Researcher: The target is alanine racemase from Chitinophagaceae, with this sequence: MKQLSGNVSLLRPHVKTNKIAEVCQLMLDEGITKFKCATIAEAEMLALIKAPDVLLAYQPIGPKMQRLVNLVKAYPTTRFSCLLDNPGVAADLSAVAVKNGITLDVYIDLNIGMNRTGILPGDEVLALYTQALALPGLRLLGLHAYDGQIKETDVIKRKQQSDEGFAKVQALAGRVRLQLGVTPSL

The starting binder is: MMRLIERMKAILASKGFRANLLVLFDEKSGLYTVEVWINEGNRVRHVKYEGTAEELIRRVEAIQ

The predicted pose of the binder on its target:
């Protein structure tokens, strides 16, 4: 018998819909190692149950930068990351990381059609990517794209909209590879 | 374009800089831009130039 392929290490469920620590523990017991969440409190709950990998799925601004730093220092067995979509914030986060003697893992957040958050996939992404690669105290892991705006109930149309968003991300990843010589994680 | 990028990278490396650069071409103006981020340990210095390929090489050569 062949198990249906599904590398559990590739899964990253969004905790927002599963706030109860007991539910997240069951996911850990099933072999899920990567989570994303919307708040520092959710990230800390995941760290308390020893989730190995937690993405804080927003760009920290102002006092949230220090709160993220405090979280990273308090839970060294959890790998935390966050999002960036602005060069000024990237520079500020770099400065906070350097001041605190740590390295912060980051993804660049792409706007692939949501027009709510993220940077539009164009020349400005290349500039932000190149900046983030150079900034001390940051470790750029790759690109992040959210497709939660796809609400189509027709299975064929939903697949088409998802494929279109993915195509934008692939094209941008290709530009990063050609211009900068690195392969971004998604 | 790749020879321009490689040449500017070589200049920066020969000066001992740890740097990343981005070169773009603007079809409307017919000019290039280069942005350079120089890692100085605890901070990053950022410069941006616009011009012809030869002008950009001279600007990068002049970085202190």
């Amino acid at each position: 018998m062949k198990q249906l392929s599904g590398n559990v290490s590739l899964l990253r469920p969004h905790v927002k819909t599963n706030k109860i620590a007991e539910v997240c523990q069951l996911m850990l017991d099933e072999g899920i190692t990567k989570f994303k969440c919307a708040t520092i409190a959710e990230a800390e709950m995941l760290a308390l149950i020893k989730a190995p990998d937690v993405l804080l799925a927003y760009q920290p601004i102002g006092p949230k930068m220090q709160r993220l730093v405090n979280l990273v220092k308090a839970y060294p067995t959890t790998r935390f990351s966050c999002l960036l979509d602005n060069p000024g914030v990237a520079a500020d986060l770099s400065a906070v990381a350097v001041k605190n003697g740590i390295t912060l893992d980051v993804y660049i957040d792409l706007n692939i059609g949501m027009n709510r958050t993220g940077i539009l996939p164009g020349d400005e992404v290349l500039a932000l990517y190149t900046q983030a690669l150079a900034l001390p105290g940051l470790r750029l892991l790759g690109l992040h794209a959210y497709d939660g705006q796809i609400k189509e109930t027709d299975v064929i149309k939903r697949k088409q909209q998802s494929d279109e968003g993915f195509a934008k991300v692939q094209a941008l990843a290709g530009r990063v590879r050609l211009q900068l010589g690195v392969t971004p994680s998604l | 374009m790749m020879r321009l990028i490689e040449r500017m990278k070589a200049i920066l490396a020969s000066k001992g800089f740890r740097a990343n650069l981005l070169v773009l071409f603007d079809e409307k103006s017919g000019l290039y831009t280069v942005e350079v981020w120089i890692n100085e340990g605890n901070r990053v210095r950022h410069v941006k130039y616009e011009g012809t390929a030869e002008e950009l090489i001279r600007r990068v050569e002049a970085i202190q």

Modeller: All structures and binding outcomes here are a model's predictions, not measurements.

Researcher: Take the starting binder as the template, meaning the best design so far. What do I5→K, L24→F and N39→V do?

Modeller: Binder I5, in the first helix, grazes target Q179. On the strands, L24 packs against target D123 and N39 hydrogen-bonds to the backbone of target A134. This design is expected to be a much weaker binder, and it has no reliable pose. Valine's side chain cannot make that hydrogen bond, though any of the edits could be responsible.

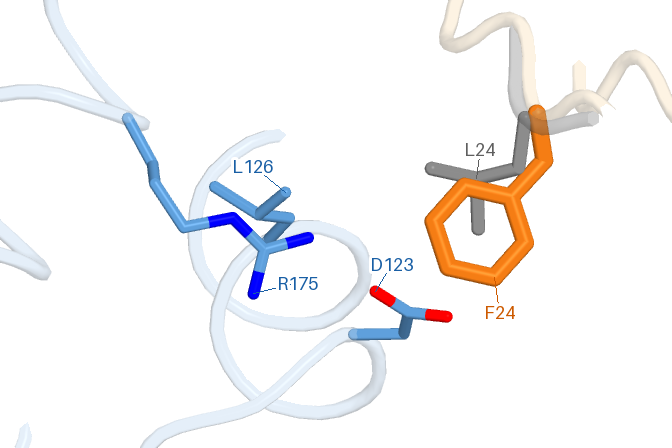
L24→F overlaid on the template's pose, with the old side chain gray, the new one orange, and target D123, L126 and R175 blue. In every panel, a dashed line is a polar contact in that particular model; the text follows the consensus of the predictions, so the two can differ.

Researcher: What about L22→F, V23→I and L24→Y, all on the first strand?

Modeller: Binder L22 rests on target L126, A127 and T130, V23 brushes target Q179, and L24 meets target D123. A far weaker binder is predicted, with no settled placement. Two aromatic rings may be too bulky against the target helix.

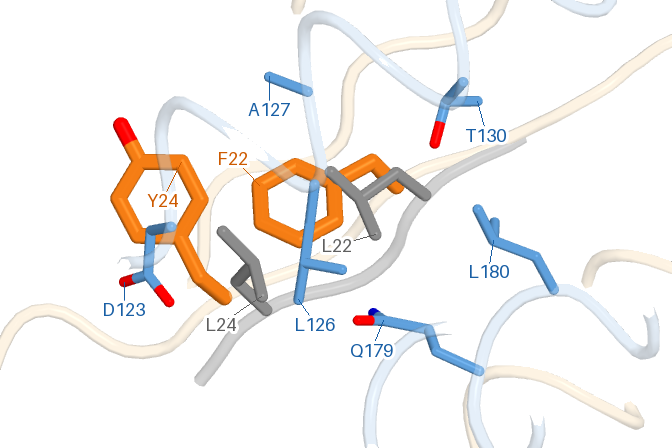
L22→F and L24→Y beside target D123, L126, A127 and T130.

Researcher: And M2→V, N20→L, L21→Y and V44→S?

Modeller: Binder N20 lies against target A134, and V44 against target A134 and L135. M2 only skims target L178, as L21 does target T130 and L180. The expectation is a much weaker binder. Its position is uncertain, but losing a polar group at 20 or nonpolar packing at 44 could contribute.

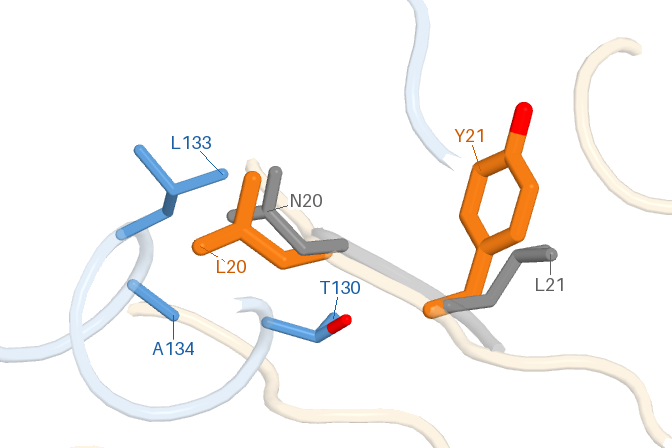
N20→L and L21→Y overlaid on the template's pose, with target T130, L133 and A134.

Researcher: Suppose L21→Y comes with L22→D and N42→Q.

Modeller: Binder L21 has its light contacts, L22 sits on the target helix, and loop residue N42 just reaches target V98 and P136. This too is expected to be a far weaker binder. No clear pose emerges, plausibly because aspartate puts a charge where leucine covers nonpolar surface.

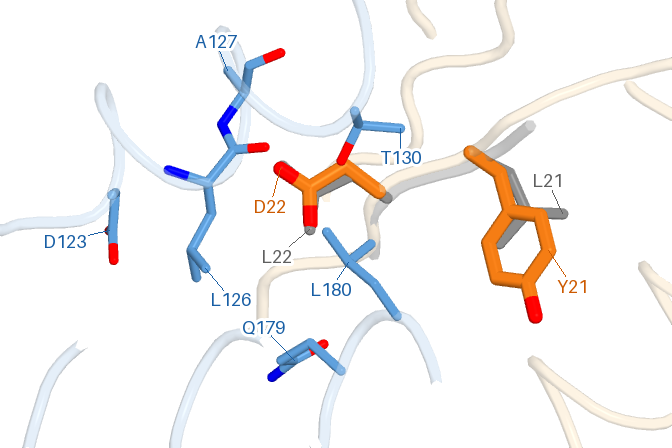
L22→D and L21→Y overlaid on the template's pose, with target L126, A127, T130 and L180.

Researcher: What does L22→M do alone?

Modeller: It replaces the leucine on target L126, A127 and T130, and the predicted result is a much weaker binder with no dependable pose. Methionine is also hydrophobic, but longer and more flexible, so leucine's branched shape probably matters.

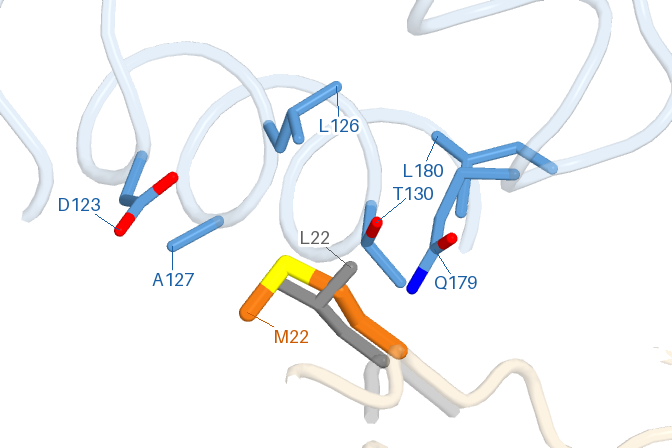
L22→M beside target L126, A127, T130 and L180.

Researcher: How do R18→Q, L22→I, W37→F and N42→D fare?

Modeller: Binder R18 has no lasting target contact, and N42 only faint ones. W37, on the second strand, spans target A127, T130, Q131 and A134, sharing that helix with binder L22. A much weaker binder is expected, and it cannot be placed reliably. Isoleucine branches nearer the backbone and may fit position 22 poorly, but that edit is not isolated.

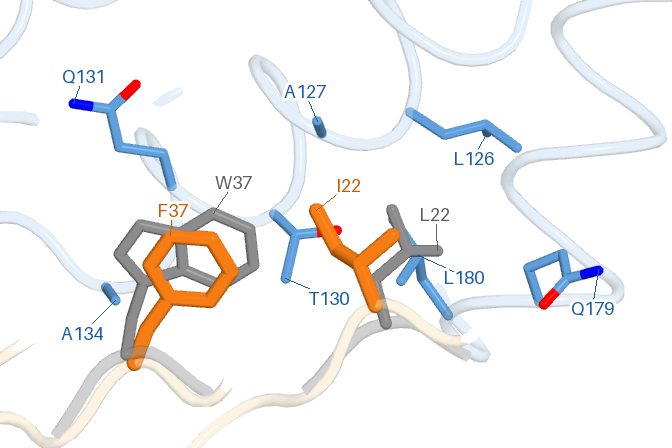
L22→I and W37→F overlaid on the template's pose, with target L126, A127, T130, Q131 and A134.

Researcher: What about E35→R?

Modeller: Binder E35, on the second strand, lightly touches target A127. With its charge reversed, the design is expected to be a weaker binder, and its pose becomes uncertain. So slight a contact does not explain the loss.

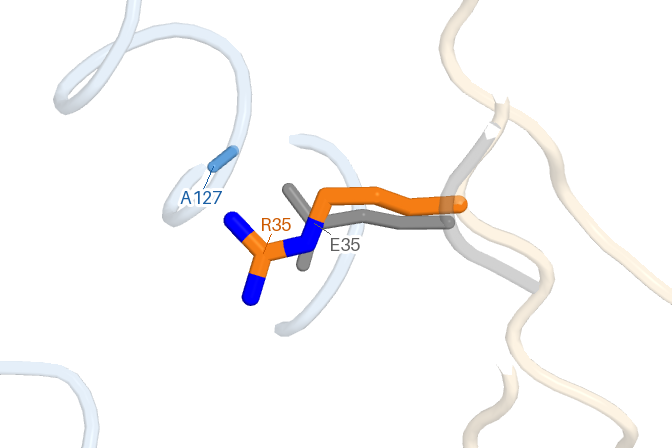
E35→R beside target A127.

Researcher: And N20→H, L22→D and E35→D together?

Modeller: All three face the same target helix: binder N20 at target A134, L22 around target L126, and E35 marginally at target A127. The prediction is a far weaker binder without a defined pose. Burying aspartate at 22 is again a plausible cost, though the other edits may add to it.

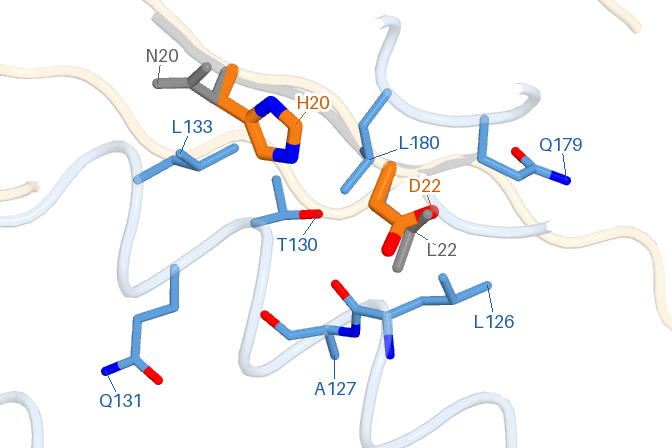
L22→D and N20→H overlaid on the template's pose, with target L126, A127, T130 and L133.

Researcher: What does N20→S do alone?

Modeller: Binder N20, on the first strand, packs against target A134. This design is expected to be a stronger binder and becomes the template. S20 packs against target T130 and hydrogen-bonds to its backbone, while binder N39 gains contact with target P136. A short hydroxyl side chain seems to suit the close approach of strand and helix.

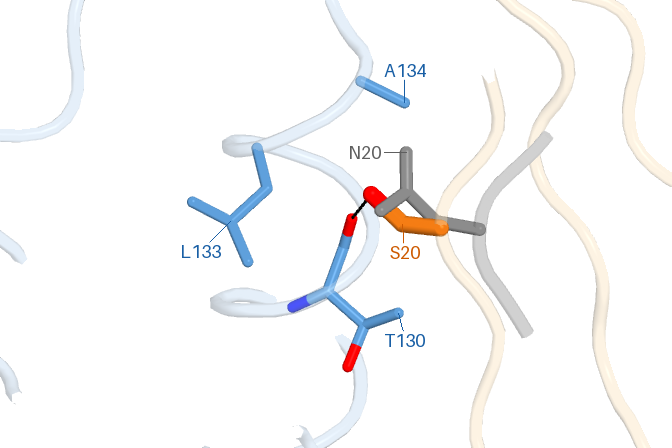
N20→S beside target T130, L133 and A134.

Researcher: With S20 in place, what about I5→R?

Modeller: Binder I5 only grazes target Q179. The design is expected to be about as strong a binder as the template, so the edit is not kept. R5 packs against target Q179 and L180 and hydrogen-bonds to both backbones. The cost of desolvating and ordering arginine may offset those contacts.

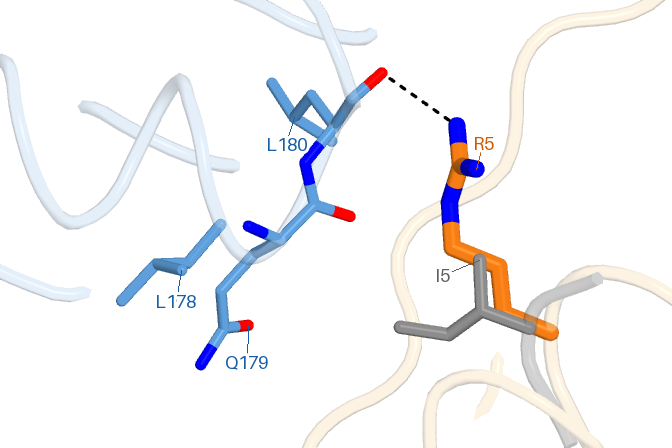
I5→R beside target L178, Q179 and L180.

Researcher: How about I5→M, S20→A and N39→V?

Modeller: Binder I5 skims target Q179, S20 bonds to the backbone of target T130, and N39 to that of target A134 while touching target P136. A far weaker binder is predicted, with no trustworthy pose. Removing both hydrogen-bonding side chains is a likely cause, although their shares cannot be separated.

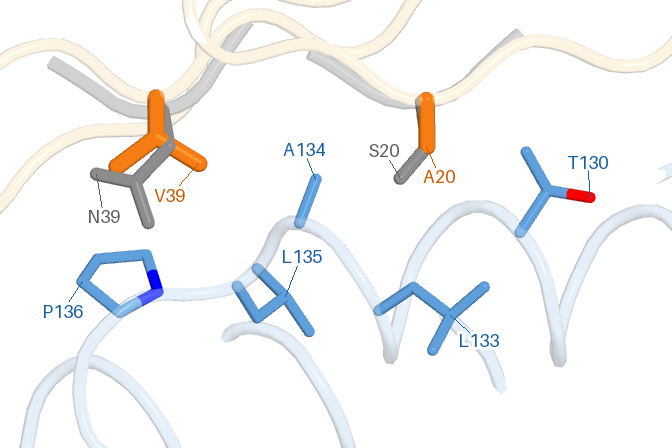
N39→V and S20→A overlaid on the template's pose, with target T130, A134 and P136.

Researcher: And W37→F by itself?

Modeller: In this template, binder W37 covers target A127, T130 and Q131. The edit is expected to give a weaker binder. F37 keeps target T130 and Q131 but loses A127, while binder V44 gains packing against target A134. The smaller ring's reduced coverage may be the cost in this setting.

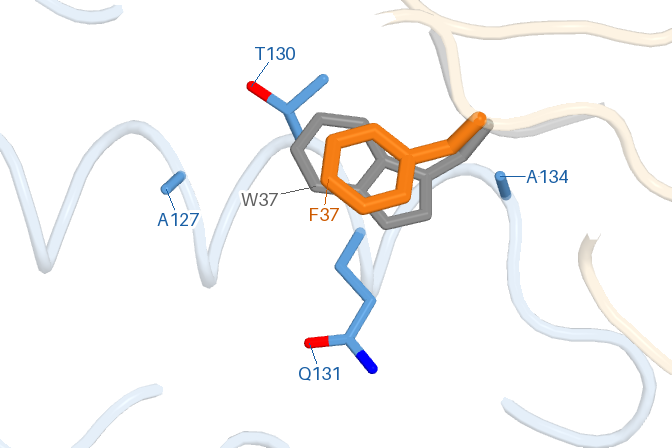
W37→F beside target A127, T130, Q131 and A134.

Researcher: What if I5→R, L21→V and W37→F come together?

Modeller: Binder I5 brushes target Q179, L21 brushes target T130 and L180, and W37 covers target A127, T130 and Q131. The combination is expected to be a stronger binder, and all three edits enter the template. R5 bonds to the backbones of target Q179 and L180, F37 lies on target T130 and Q131, and binder V44 gains packing against target A134. V21 keeps the same faint contacts. Valine favors strands and might steady this one, but L21→V never appears alone. Since neither other edit helps singly, the gain may depend on the combination, and the contacts do not explain it.

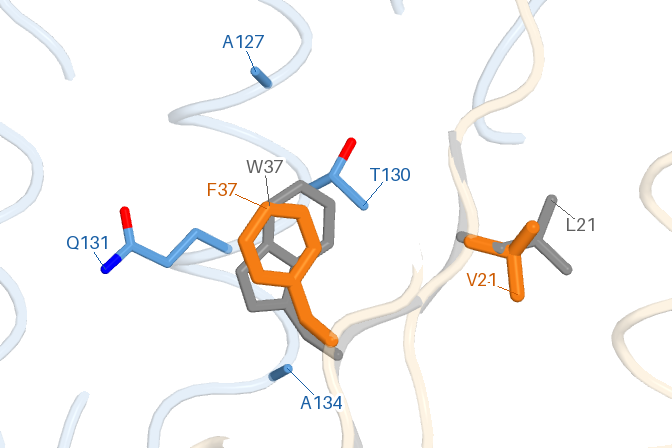
W37→F and L21→V with target A127, T130, Q131 and A134.

Researcher: From there, what do R5→I, S20→L, V21→L and L24→E do?

Modeller: Binder R5 bonds to the target backbone at Q179 and L180, and S20 now does so at target T130 and A134. V21 makes light contact, and L24 lies against target D123. The design is expected to be a much weaker binder, lacking a reliable pose. It loses two hydrogen-bonding side chains, and glutamate may repel target D123.

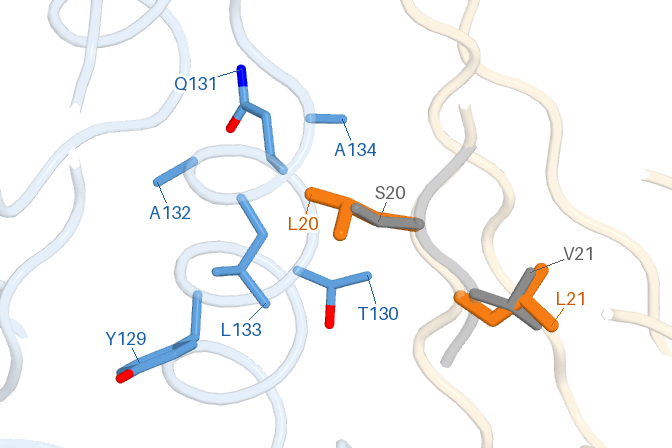
S20→L and V21→L overlaid on the template's pose, with target T130, L133 and A134.

Researcher: What about M8→F, K28→E, N42→H and V44→A?

Modeller: Binder M8, in the first helix, and K28, in a loop, make no consistent target contact. N42 grazes target P136, and V44, on the third strand, rests on target A134 and L135. A stronger binder is expected, so this becomes the template. A44 retains valine's partners, H42 skims target V98 and P136, and binder N39 adds packing against target A134. F8 and E28 remain off the interface. Alanine may allow a closer fit, but no single edit can take the credit.

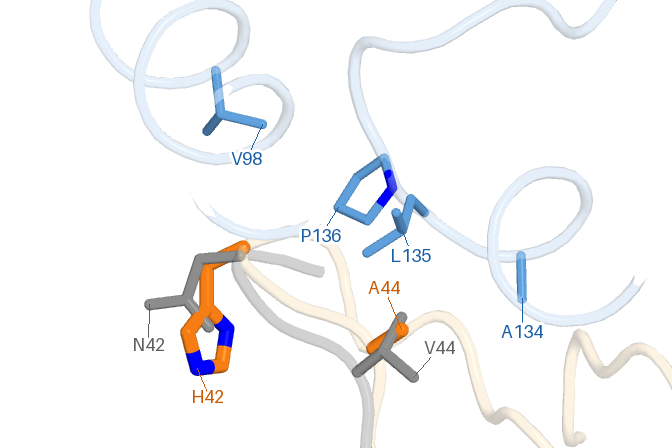
V44→A and N42→H beside target V98, A134, L135 and P136.

Researcher: And L22→I, F37→L, R43→L and A44→L?

Modeller: Binder L22 now meets target L180 as well as L126, A127 and T130. F37 covers target T130 and Q131, R43 brushes target P136, and A44 meets target A134 and L135. This is predicted to be a far weaker binder, with no clear placement. Reshaping three packing side chains at once probably spoils the fit.

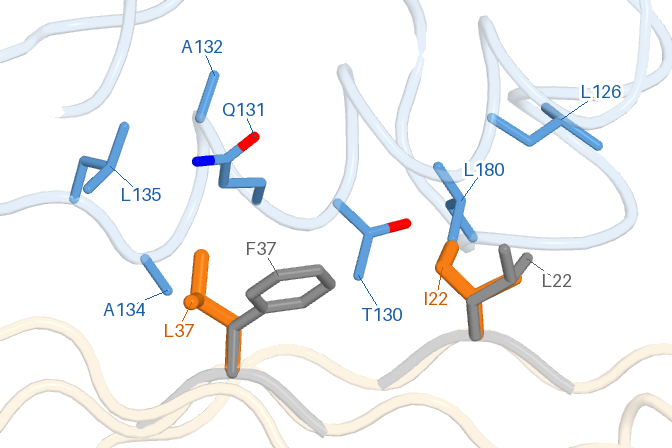
L22→I and F37→L overlaid on the template's pose, with target L126, T130, Q131 and L180.

Researcher: How do L22→I, V23→F and E35→D fare?

Modeller: Binder L22 has those same partners, while V23 grazes target Q179 and E35 grazes target A127. Again a much weaker binder is expected, and the pose is unresolved. That fits a preference for leucine at 22, though the other edits could contribute.

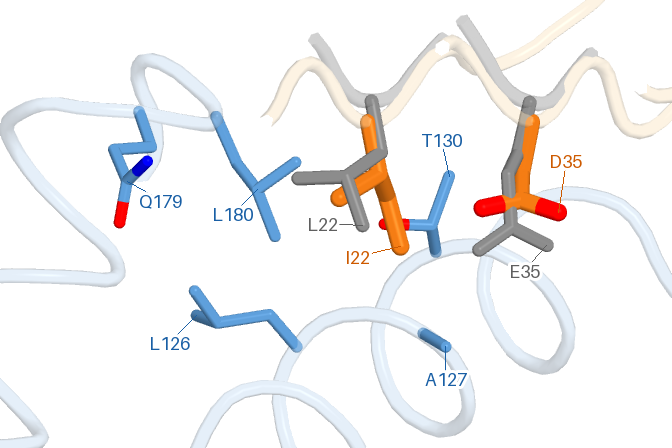
L22→I and E35→D overlaid on the template's pose, with target L126, A127, T130 and L180.

Researcher: Which design is best overall?

Modeller: The one carrying I5→R, M8→F, N20→S, L21→V, K28→E, W37→F, N42→H and V44→A. It has a confidently modelled interface and is expected to be a much stronger binder than the start: MMRLRERFKAILASKGFRASVLVLFDEESGLYTVEVFINEGHRARHVKYEGTAEELIRRVEAIQ

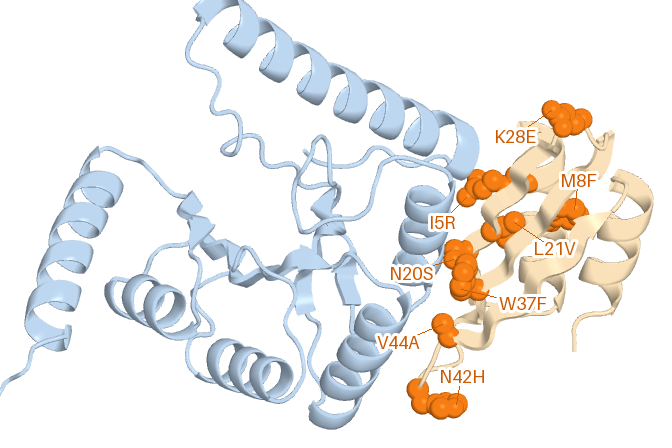
The whole final complex, with the target pale blue, the binder pale orange, and side chains that differ from the start as orange spheres.

Researcher: What does this target want from a binder?

Modeller: The predictions favor a sheet fitted closely against the target helix from D123 to A134. At its center is binder L22, on target L126, A127, T130 and L180. Every design replacing it is predicted to be much weaker, though only methionine appears alone. Beside it, binder L24 meets target D123, and an aromatic ring at 37 covers target T130 and Q131. Tryptophan is favored in the direct comparison, while phenylalanine works alongside binder R5 and V21.

They also favor polar side chains that reach the target's backbone: serine at 20 for target T130, and asparagine at 39 for target A134. Arginine at 5 reaches target Q179 and L180, but brings no predicted gain alone. At the edges, binder M2 rests on target L178, and a small nonpolar residue at 44 suits target A134 and L135.

The predictions argue against replacing binder L22 or putting arginine at 35. Less certainly, because those edits come in groups, they disfavor bulky residues at 20, aromatic or acidic ones at 24, and valine at 39.